# Side-chain replacements in a nanobody against a Dermacoccus DUF2283 protein

The surface covered by this nanobody was a set of β-strands and their flanking loops on the DUF2283 domain-containing protein from Dermacoccus. Acidic side chains lay there beside a tyrosine and a scattering of alanines, prolines and other nonpolar residues.

Target sequence: MNAPDGGVPADAVRLTFDGEADAAYVALGPDPGAGGVTRTVPVDLGGEPGIDVALDVDANGRLVGVEVLGASRLLAPEVLAAAHRLDD

Starting nanobody: QLQLVESGGGLVQPGGSLRLSCEASGFSDDVFRFYWYRQAPGKQRELVAFITYSGLTSYADSVKGRFTISRDNAKNTVYLQMNSLRPEDTAIYYCVTSEFYGYEFKLYWGKGTPVTVSS

Co-folded model of the target and the binder:
């Protein structure tokens, strides 16, 4: 049987970007669902408006996602361009 | 059909209060996170606050201490209590939800409710 195409599951790490919200999300593993994230840690990186990143943590203490709020300010353009291609 | 219906906007004097609400319908699961964004004329949309499924809240510095976000998971509804309003709070306020759709994190936007703070 041939190895899976690409060698790494497509859902292991994913970056998405919503241009209207100017928000990007780094998903780390399978979709946890709304109730699967039991704790969120907001992070202020020292800029305005004071909410820059949200770290989503599951009941086992694992980091399952990172939301970047203000993505065009916080991420390089080539990173954002790659996120749009992952949505294709 | 997925819908976000905002209400509660209007005209208010400086120092006044408004309570916005937004009901989410047509979502198959509980909404992962609710946000309020706003857009003043000639400016980019900006995040005001968000609330997680478990009830953790976070606020932009410009509204801390004046605005309170809350949610009622049974009604799939989010609220924004806006106190001590200032003219610079004048904007269209948008209810936004997030949810995972398959393996994509996706945001859904309401149509917005206008808030005007002026004497």
């Amino acid at each position: 049987m041939n190895a899976p195409d690409g060698g790494v599951p497509a859902d292991a790490v994913r970056l998405t970007f919503d241009g209207e919200a100017d928000a990007a999300y780094v998903a780390l593993g399978p979709d946890p669902g709304a109730g699967g994230v039991t704790r969120t840690v907001p992070v202020d990186l020292g800029g305005e408006p004071g909410i820059d990143v949200a770290l989503d943590v599951d009941a086992n203490g694992r980091l399952v996602g990172v939301e970047v709020l203000g993505a065009s300010r916080l991420l390089a353009p080539e990173v954002l361009a790659a996120a749009h291609r992952l949505d294709d | 059909q997925l819908q976000l219906v905002e209400s509660g906007g209007g005209l208010v004097q400086p120092g006044g209060s408004l309570r916005l609400s937004c009901e989410a319908s047509g979502f198959s699961d509980d909404v992962f996170r609710f946000y309020w964004y706003r857009q003043a004329p000639g400016k980019q949309r900006e995040l005001v606050a968000f609330i997680t499924y478990s009830g953790l809240t976070s606020y932009a510095d410009s509204v801390k201490g004046r605005f309170t976000i809350s949610r009622d998971n049974a009604k799939n509804t989010v609220y924004l209590q806006m106190n001590s309003l200032r003219p610079e709070d004048t904007a269209i306020y948008y209810c936004v939800t997030s949810e995972f759709y398959g393996y994509e994190f996706k945001l859904y936007w309401g149509k917005g409710t206008p808030v005007t703070v002026s004497s």

Residues are numbered sequentially along each chain, not by an antibody scheme. All structures, and all verdicts on whether binding rose, fell or held, were computed rather than measured.

In the starting model, binder Arg33 and Tyr35 in CDR1 met target Glu67, with the arginine also reaching target Asp56. Binder Leu47 and Phe50 covered target Ile51 and Leu69, while CDR3 lay across target Arg14, Asp18 and Tyr25. Each candidate was built from, and compared with, the best design so far, called the parent.

## p.Leu56Arg and p.Gly102Met

Together, p.Leu56Arg in CDR2 and p.Gly102Met in CDR3 were predicted to be deleterious. Binder Leu56 had rested against target Thr40 and Pro42, and binder Gly102 had grazed target Asp31. The candidate could not be placed reliably on the target. A long, charged arginine may suit the proline surface poorly, but the methionine could equally have been responsible.

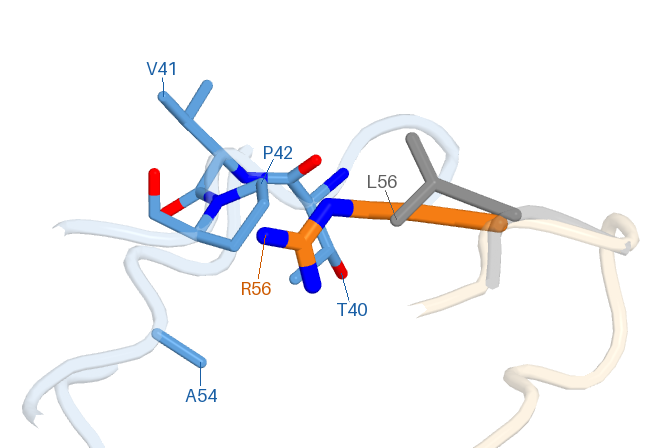
Binder p.Leu56Arg, overlaid on the parent's pose, with the old side chain gray, the new one orange, and target Thr40, Val41, Pro42 and Ala54 blue. These views use one predicted model apiece and draw its polar contacts as dashes; only those that persist from model to model count as bonds in the text.

## p.Tyr35Phe, p.Tyr53Arg and p.Tyr59His

The candidate carrying p.Tyr35Phe, p.Tyr53Arg and p.Tyr59His ranked worse, and its binding mode was uncertain. Binder Tyr35 had hydrogen-bonded to target Glu67, whereas in CDR2 Tyr53 had no consistent partner and Tyr59 only brushed target Ile51. Phenylalanine lacks the hydroxyl needed for that bond, a plausible cause that was not tested alone.

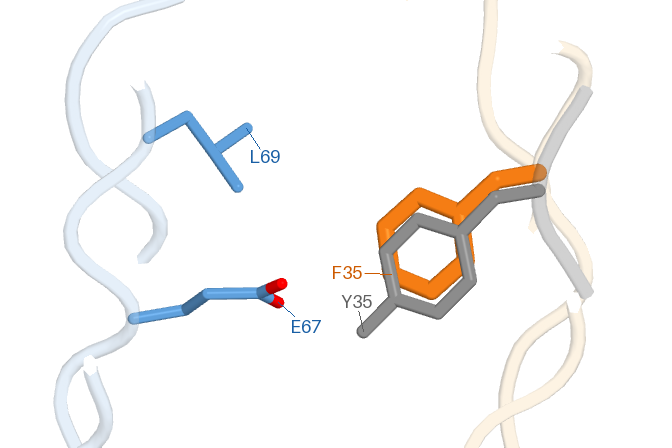
Binder p.Tyr35Phe beside target Glu67 and Leu69.

## p.Arg33Met and p.Phe105Leu

Predicted binding was weaker with p.Arg33Met and p.Phe105Leu. Binder Arg33 had formed salt bridges with target Asp56 and Glu67, and Phe105 in CDR3 had leaned on target Tyr25 and Glu67. No dependable model of the new complex emerged, but uncharged methionine cannot form salt bridges, so the acids probably lost their partner.

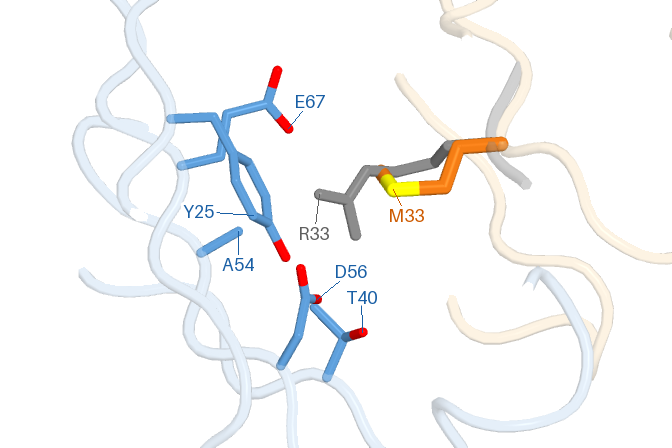
Binder p.Arg33Met, overlaid on the parent's pose, near target Tyr25, Thr40, Asp56 and Glu67.

## p.Arg33Tyr

On its own, p.Arg33Tyr ranked worse. Tyrosine can donate a hydrogen bond but offers no positive charge to target Asp56 and Glu67, and the nanobody's position was again unresolved. This single replacement suggested that the salt bridges helped to anchor the complex.

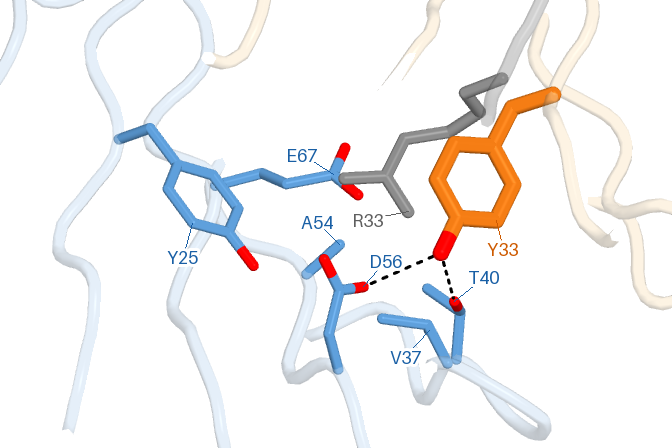
Binder p.Arg33Tyr among target Tyr25, Val37, Thr40, Asp56 and Glu67.

## p.Tyr35Arg

The replacement p.Tyr35Arg was predicted to be neutral and was not kept. A salt bridge to target Glu67 took the place of the tyrosine's hydrogen bond and packing. Elsewhere, binder Tyr103 reached target Pro9, while binder Leu47 left target Ile51. The glutamate apparently accepted either polar partner.

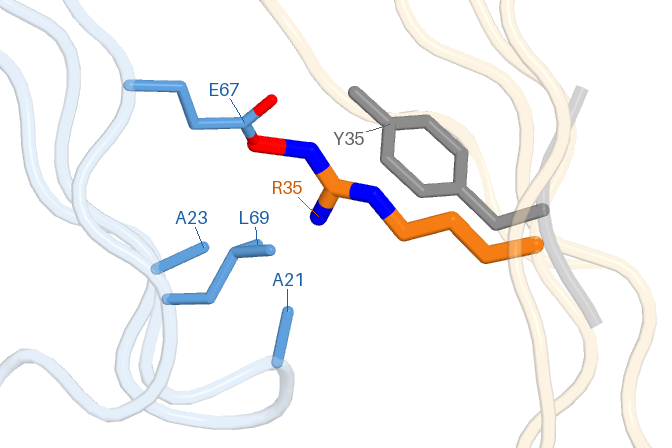
Binder p.Tyr35Arg with target Ala21, Ala23, Glu67 and Leu69.

## p.Tyr59Val

With p.Tyr59Val, the candidate ranked about level with the parent, which stayed in place. Both side chains merely skimmed target Ile51, so the aromatic ring seemed to contribute little at this edge of CDR2.

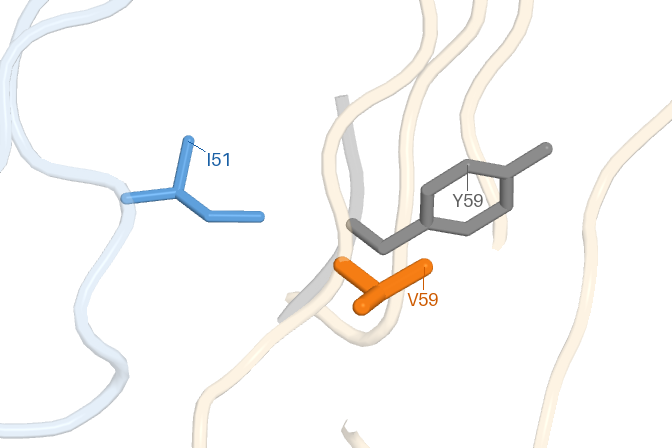
Binder p.Tyr59Val near target Ile51.

## p.Tyr53Leu and p.Leu56Val

Predicted binding was much stronger with p.Tyr53Leu and p.Leu56Val, and this candidate became the parent. Binder position 53 had no lasting contact before or after. The shorter Val56 stayed against target Pro42 but gave up the leucine's contact with target Thr40.

These contacts did not explain so large a gain. Valine's β-branched side chain favors extended backbones and might have steadied CDR2, but neither replacement was examined separately.

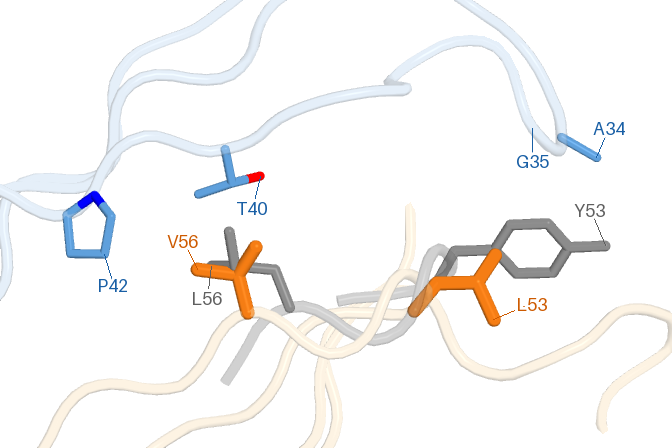
Binder p.Leu56Val and p.Tyr53Leu with target Ala34, Gly35, Thr40 and Pro42.

## p.Ser54Asn

Introducing p.Ser54Asn left predicted binding essentially unchanged, and the parent was retained. Serine at this CDR2 position had scarcely reached target Thr38, whereas the longer asparagine hydrogen-bonded to the backbone of target Val37. However, a bond that the parent made between binder Arg33 and target Thr40 disappeared, perhaps cancelling the benefit.

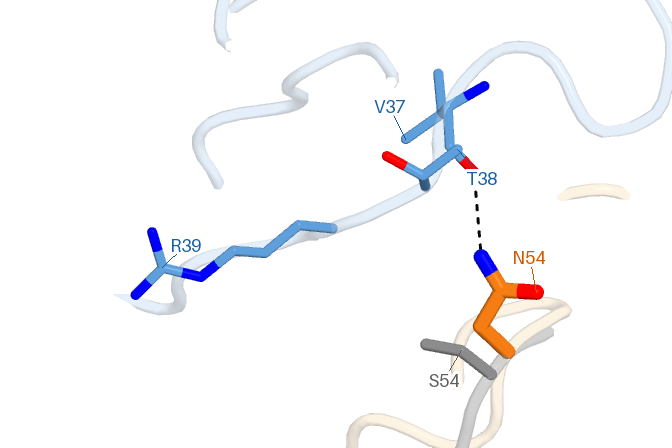
Binder p.Ser54Asn alongside target Val37, Thr38 and Arg39.

## p.Ser54Thr and p.Leu107Val

The pairing of p.Ser54Thr with p.Leu107Val ranked far worse and yielded no trustworthy pose. Binder Ser54 had been marginal to the interface, while Leu107 in CDR3 had lain against target Asp18. Valine may have been too short to fill that space, although either new β-branched residue could also have disturbed its loop.

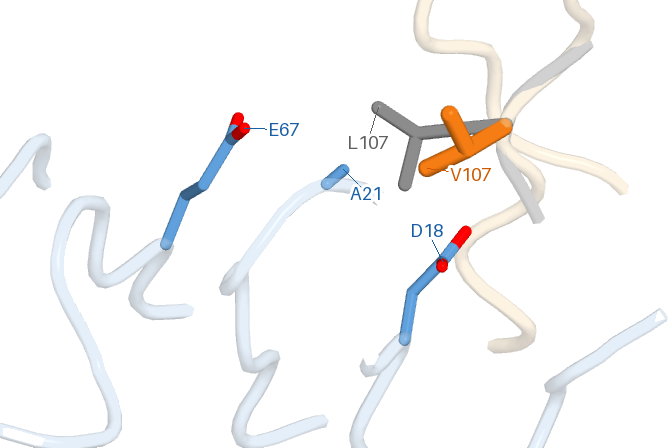
Binder p.Leu107Val near target Asp18, Ala21 and Glu67.

## p.Phe32His and p.Phe105Asn

In combination, p.Phe32His and p.Phe105Asn were predicted to be neutral, so neither was adopted. Binder His32 kept the phenylalanine's contact with target Val37 but not with target Asp56. Likewise, binder Asn105 held on to target Tyr25 but not Glu67, and the backbone of binder Tyr103 lost its hydrogen bond to target Arg14. Smaller, more polar residues seemed tolerable at both positions.

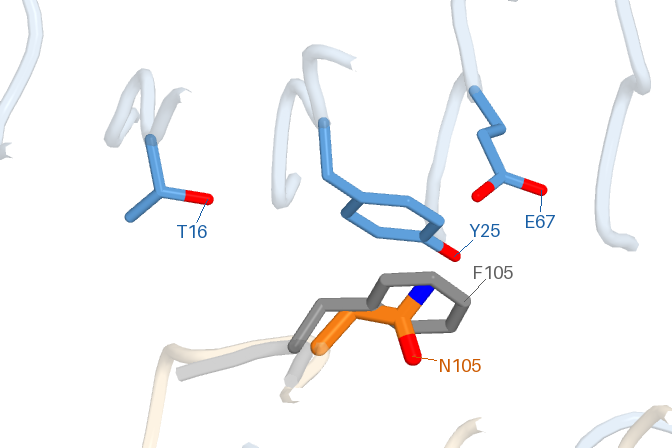
Binder p.Phe105Asn with target Thr16, Tyr25 and Glu67.

## p.Ser54Asn, p.Phe100Trp and p.Tyr103Gly

The candidate with p.Ser54Asn, p.Phe100Trp and p.Tyr103Gly ranked better, and all three were carried forward. In CDR3, Phe100 had covered target Tyr25 and Pro32, and the broader tryptophan extended to target Asp31. Binder Tyr103 had pressed against target Arg14 and Asp31, with a backbone hydrogen bond to the arginine, but glycine made only glancing contact. Binder Asn54 bonded to the backbone of target Thr38.

Indole rings pack well against tyrosine and proline, and removing the nearby binder tyrosine may have made room. Because p.Ser54Asn had been neutral alone, the CDR3 pair was the likelier source of the gain.

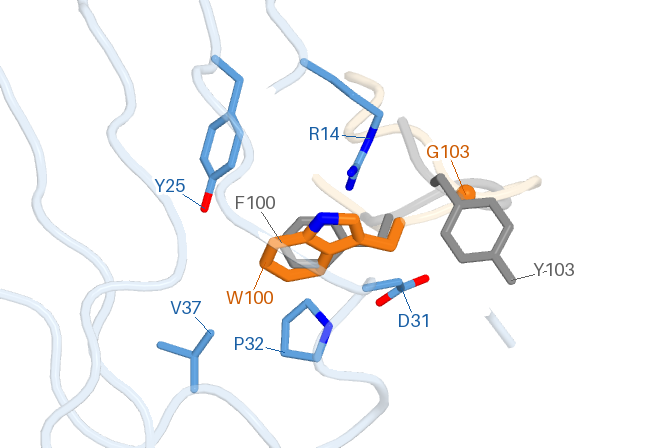
Binder p.Phe100Trp and p.Tyr103Gly with target Arg14, Tyr25, Asp31 and Pro32.

## p.Ser58Phe

The replacement p.Ser58Phe was predicted to be strongly deleterious. Ser58 in CDR2 had sat against target Pro42 and Ile51, and phenylalanine kept both while adding target Thr40. CDR3 also gained contacts with target Arg14 and Thr16. In the binder framework, however, Tyr37 lost its hydrogen bond to the backbone of target Ala21, and Leu47 parted from target Ile51. The ring may have wedged the surfaces apart, a reminder that added contacts need not mean a better fit.

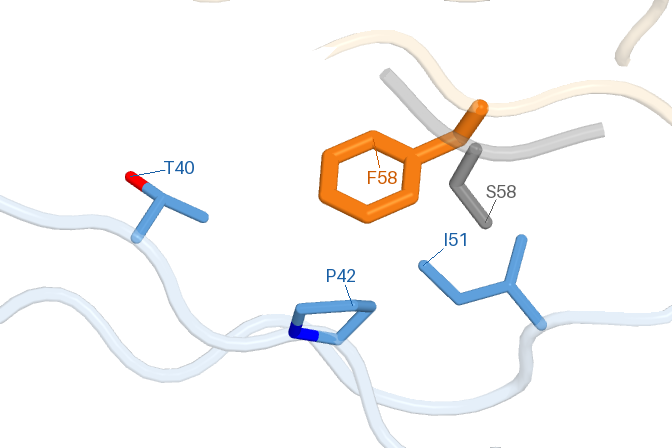
Binder p.Ser58Phe beside target Thr40, Pro42 and Ile51.

## p.Phe105Tyr

The ranking hardly moved with p.Phe105Tyr, and the parent stood. The ring still lay against target Tyr25 and Glu67, and its new hydroxyl bonded to the glutamate. Such a bond may only repay the cost of stripping water from both groups.

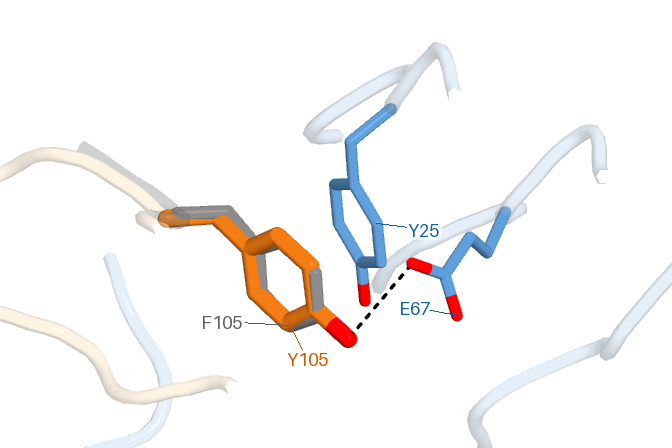
Binder p.Phe105Tyr with target Tyr25 and Glu67.

## p.Ser58Gly

Predicted binding was much weaker after p.Ser58Gly. Without a side chain, this binder position lost target Pro42 and only just reached target Ile51. Glycine probably left a gap or loosened the backbone. Taken with the phenylalanine result, this pointed to a site with narrow size tolerance.

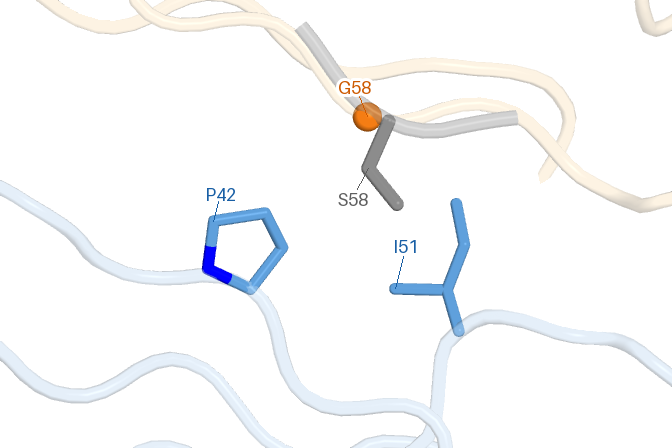
Binder p.Ser58Gly next to target Pro42 and Ile51.

## p.Leu107Tyr

The single replacement p.Leu107Tyr was predicted to be beneficial and joined the parent. Where leucine had met only target Asp18, tyrosine also covered target Ala21 and Ala23 and hydrogen-bonded to target Glu67. The small alanines plausibly left room for a flat ring long enough to bring its hydroxyl to the acid.

The gain came despite binder Phe32 leaving target Asp56 and binder Phe105 leaving target Glu67. Binder Arg45 also traded its salt bridge with target Glu20 for a bond to that residue's backbone.

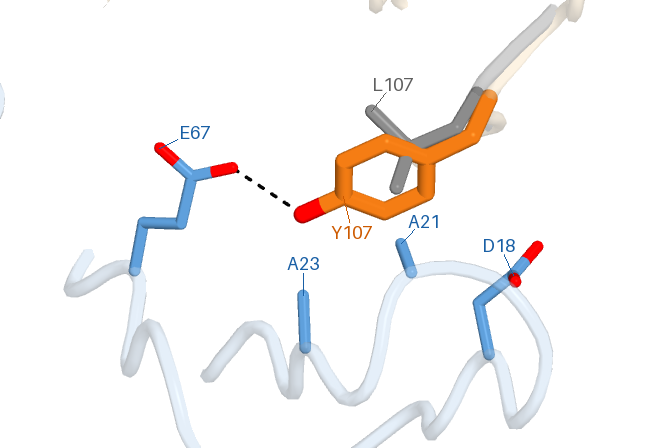
Binder p.Leu107Tyr among target Asp18, Ala21, Ala23 and Glu67.

## p.Arg33Lys and p.Ser58Asn

Combining p.Arg33Lys with p.Ser58Asn gave a candidate that ranked worse. Lysine preserved the salt bridges to target Asp56 and Glu67, but simply touched target Thr40 where arginine had hydrogen-bonded. Binder Asn58 retained target Pro42 and Ile51, while binder Arg45 lost its bond to target Glu20. The cost might reflect lysine's lack of a broad guanidinium group, asparagine's extra bulk, or both.

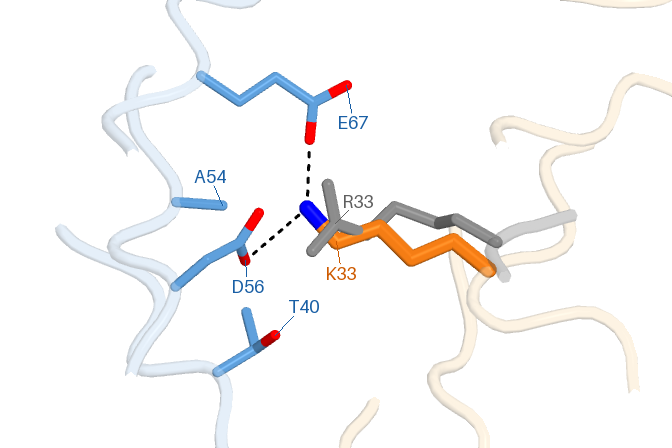
Binder p.Arg33Lys with target Thr40, Ala54, Asp56 and Glu67.

## p.Ser58Thr and p.Tyr107Phe

With p.Ser58Thr and p.Tyr107Phe, predicted binding was far weaker. Binder Phe107 kept the ring contacts with target Asp18, Ala21 and Ala23 but could not bond to target Glu67. Binder Thr58 still met target Pro42 and Ile51, although binder Phe50 lost touch with that proline. The missing hydroxyl and the added methyl group were both credible causes, and their effects could not be separated.

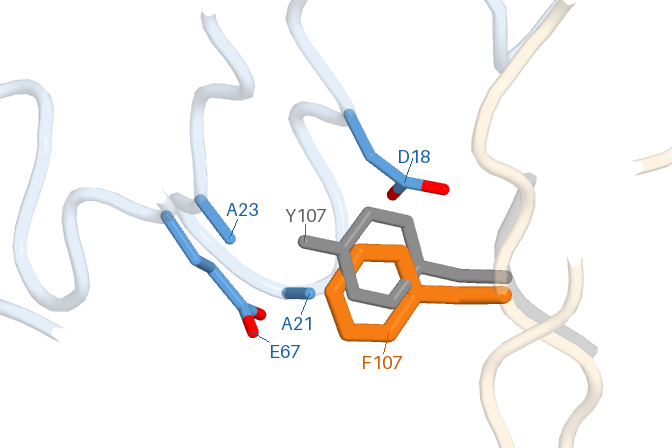
Binder p.Tyr107Phe beside target Asp18, Ala21, Ala23 and Glu67.

## p.Phe32Leu and p.Thr52Ser

The pair p.Phe32Leu and p.Thr52Ser was predicted to be deleterious. Both smaller residues kept their partners, target Val37 and Thr40 respectively. The losses lay nearby, between binder Asp29 and target Ala34, binder Phe50 and target Pro42, and binder Asn54 and target Thr38. Trimming may have let CDR1 and CDR2 settle differently, at a cost that a new backbone bond from binder Gly103 to target Asp31 did not offset.

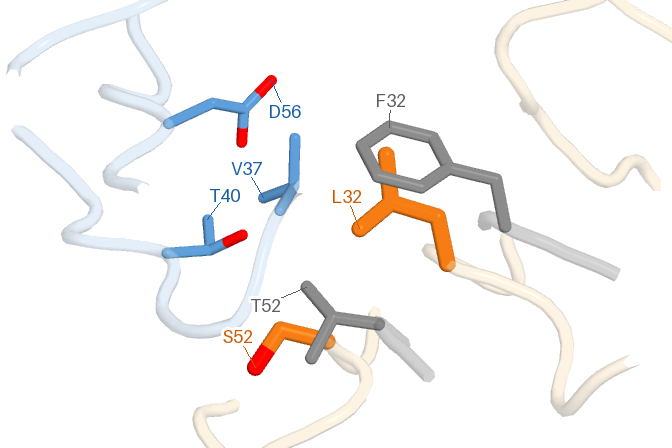
Binder p.Phe32Leu and p.Thr52Ser with target Val37, Thr40 and Asp56.

## p.Arg33Lys, p.Ser58Arg and p.Phe105Tyr

A candidate bearing p.Arg33Lys, p.Ser58Arg and p.Phe105Tyr ranked worse. Lysine again kept the salt bridges without the hydrogen bond to target Thr40. Binder Arg58 stayed on target Pro42 and Ile51, and binder Tyr105 on target Tyr25, but binder Phe50 and Asn54 lost their respective links to target Pro42 and Thr38. Since p.Phe105Tyr had been neutral in an earlier parent, the other two replacements were the likelier causes.

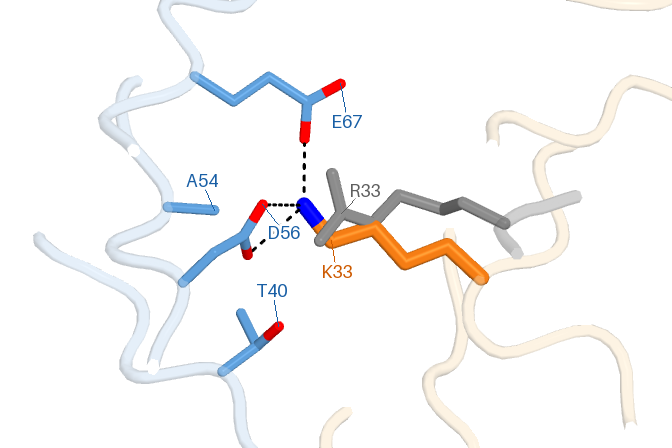
Binder p.Arg33Lys near target Thr40, Ala54, Asp56 and Glu67.

## The resulting design

The best design carried p.Tyr53Leu, p.Ser54Asn, p.Leu56Val, p.Phe100Trp, p.Tyr103Gly and p.Leu107Tyr. It ranked far better than the starting nanobody, and its interface was modelled with confidence.

Final sequence: QLQLVESGGGLVQPGGSLRLSCEASGFSDDVFRFYWYRQAPGKQRELVAFITLNGVTSYADSVKGRFTISRDNAKNTVYLQMNSLRPEDTAIYYCVTSEWYGGEFKYYWGKGTPVTVSS

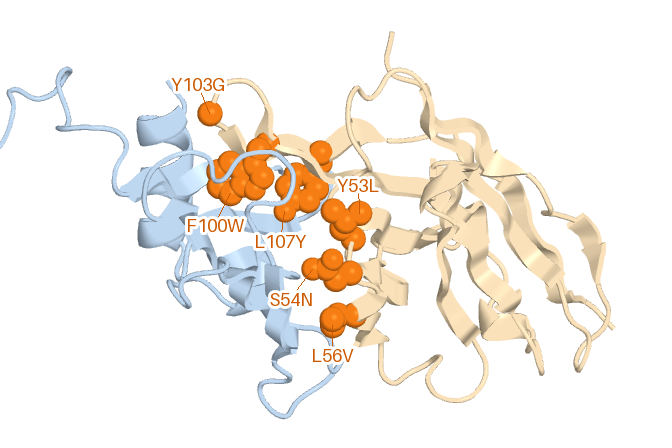
The whole final complex, with the target pale blue, the binder pale orange and the side chains that differ from the start as orange spheres.

## What this target wants from a binder

The predictions favored positive charge and hydrogen-bond donors around target Asp56 and Glu67. On the binder, that meant arginine at 33, tyrosine or arginine at 35, and tyrosine at 107, whose ring also covered target Ala21 and Ala23. A further donor at binder position 105 brought no clear benefit.

Around this acidic center, the preferred models had closely fitted packing. Binder Leu47 and Phe50 covered target Ile51 and Leu69, binder Val56 and Ser58 met target Pro42, and binder Trp100 spread over target Tyr25 and Pro32. Binder Val56 was supported only together with Leu53, and Trp100 only together with Asn54 and Gly103. Framework residues Tyr37, Arg45 and Trp109 held the target loop at Glu20 and Ala21, though they were never varied.

The predictions argued against replacing binder Arg33 or Ser58, since every candidate that did so ranked lower. Phenylalanine at binder position 35 or 107, valine at 107, and joint trimming of positions 32 and 52 were also disfavored, although that evidence came only from combined replacements.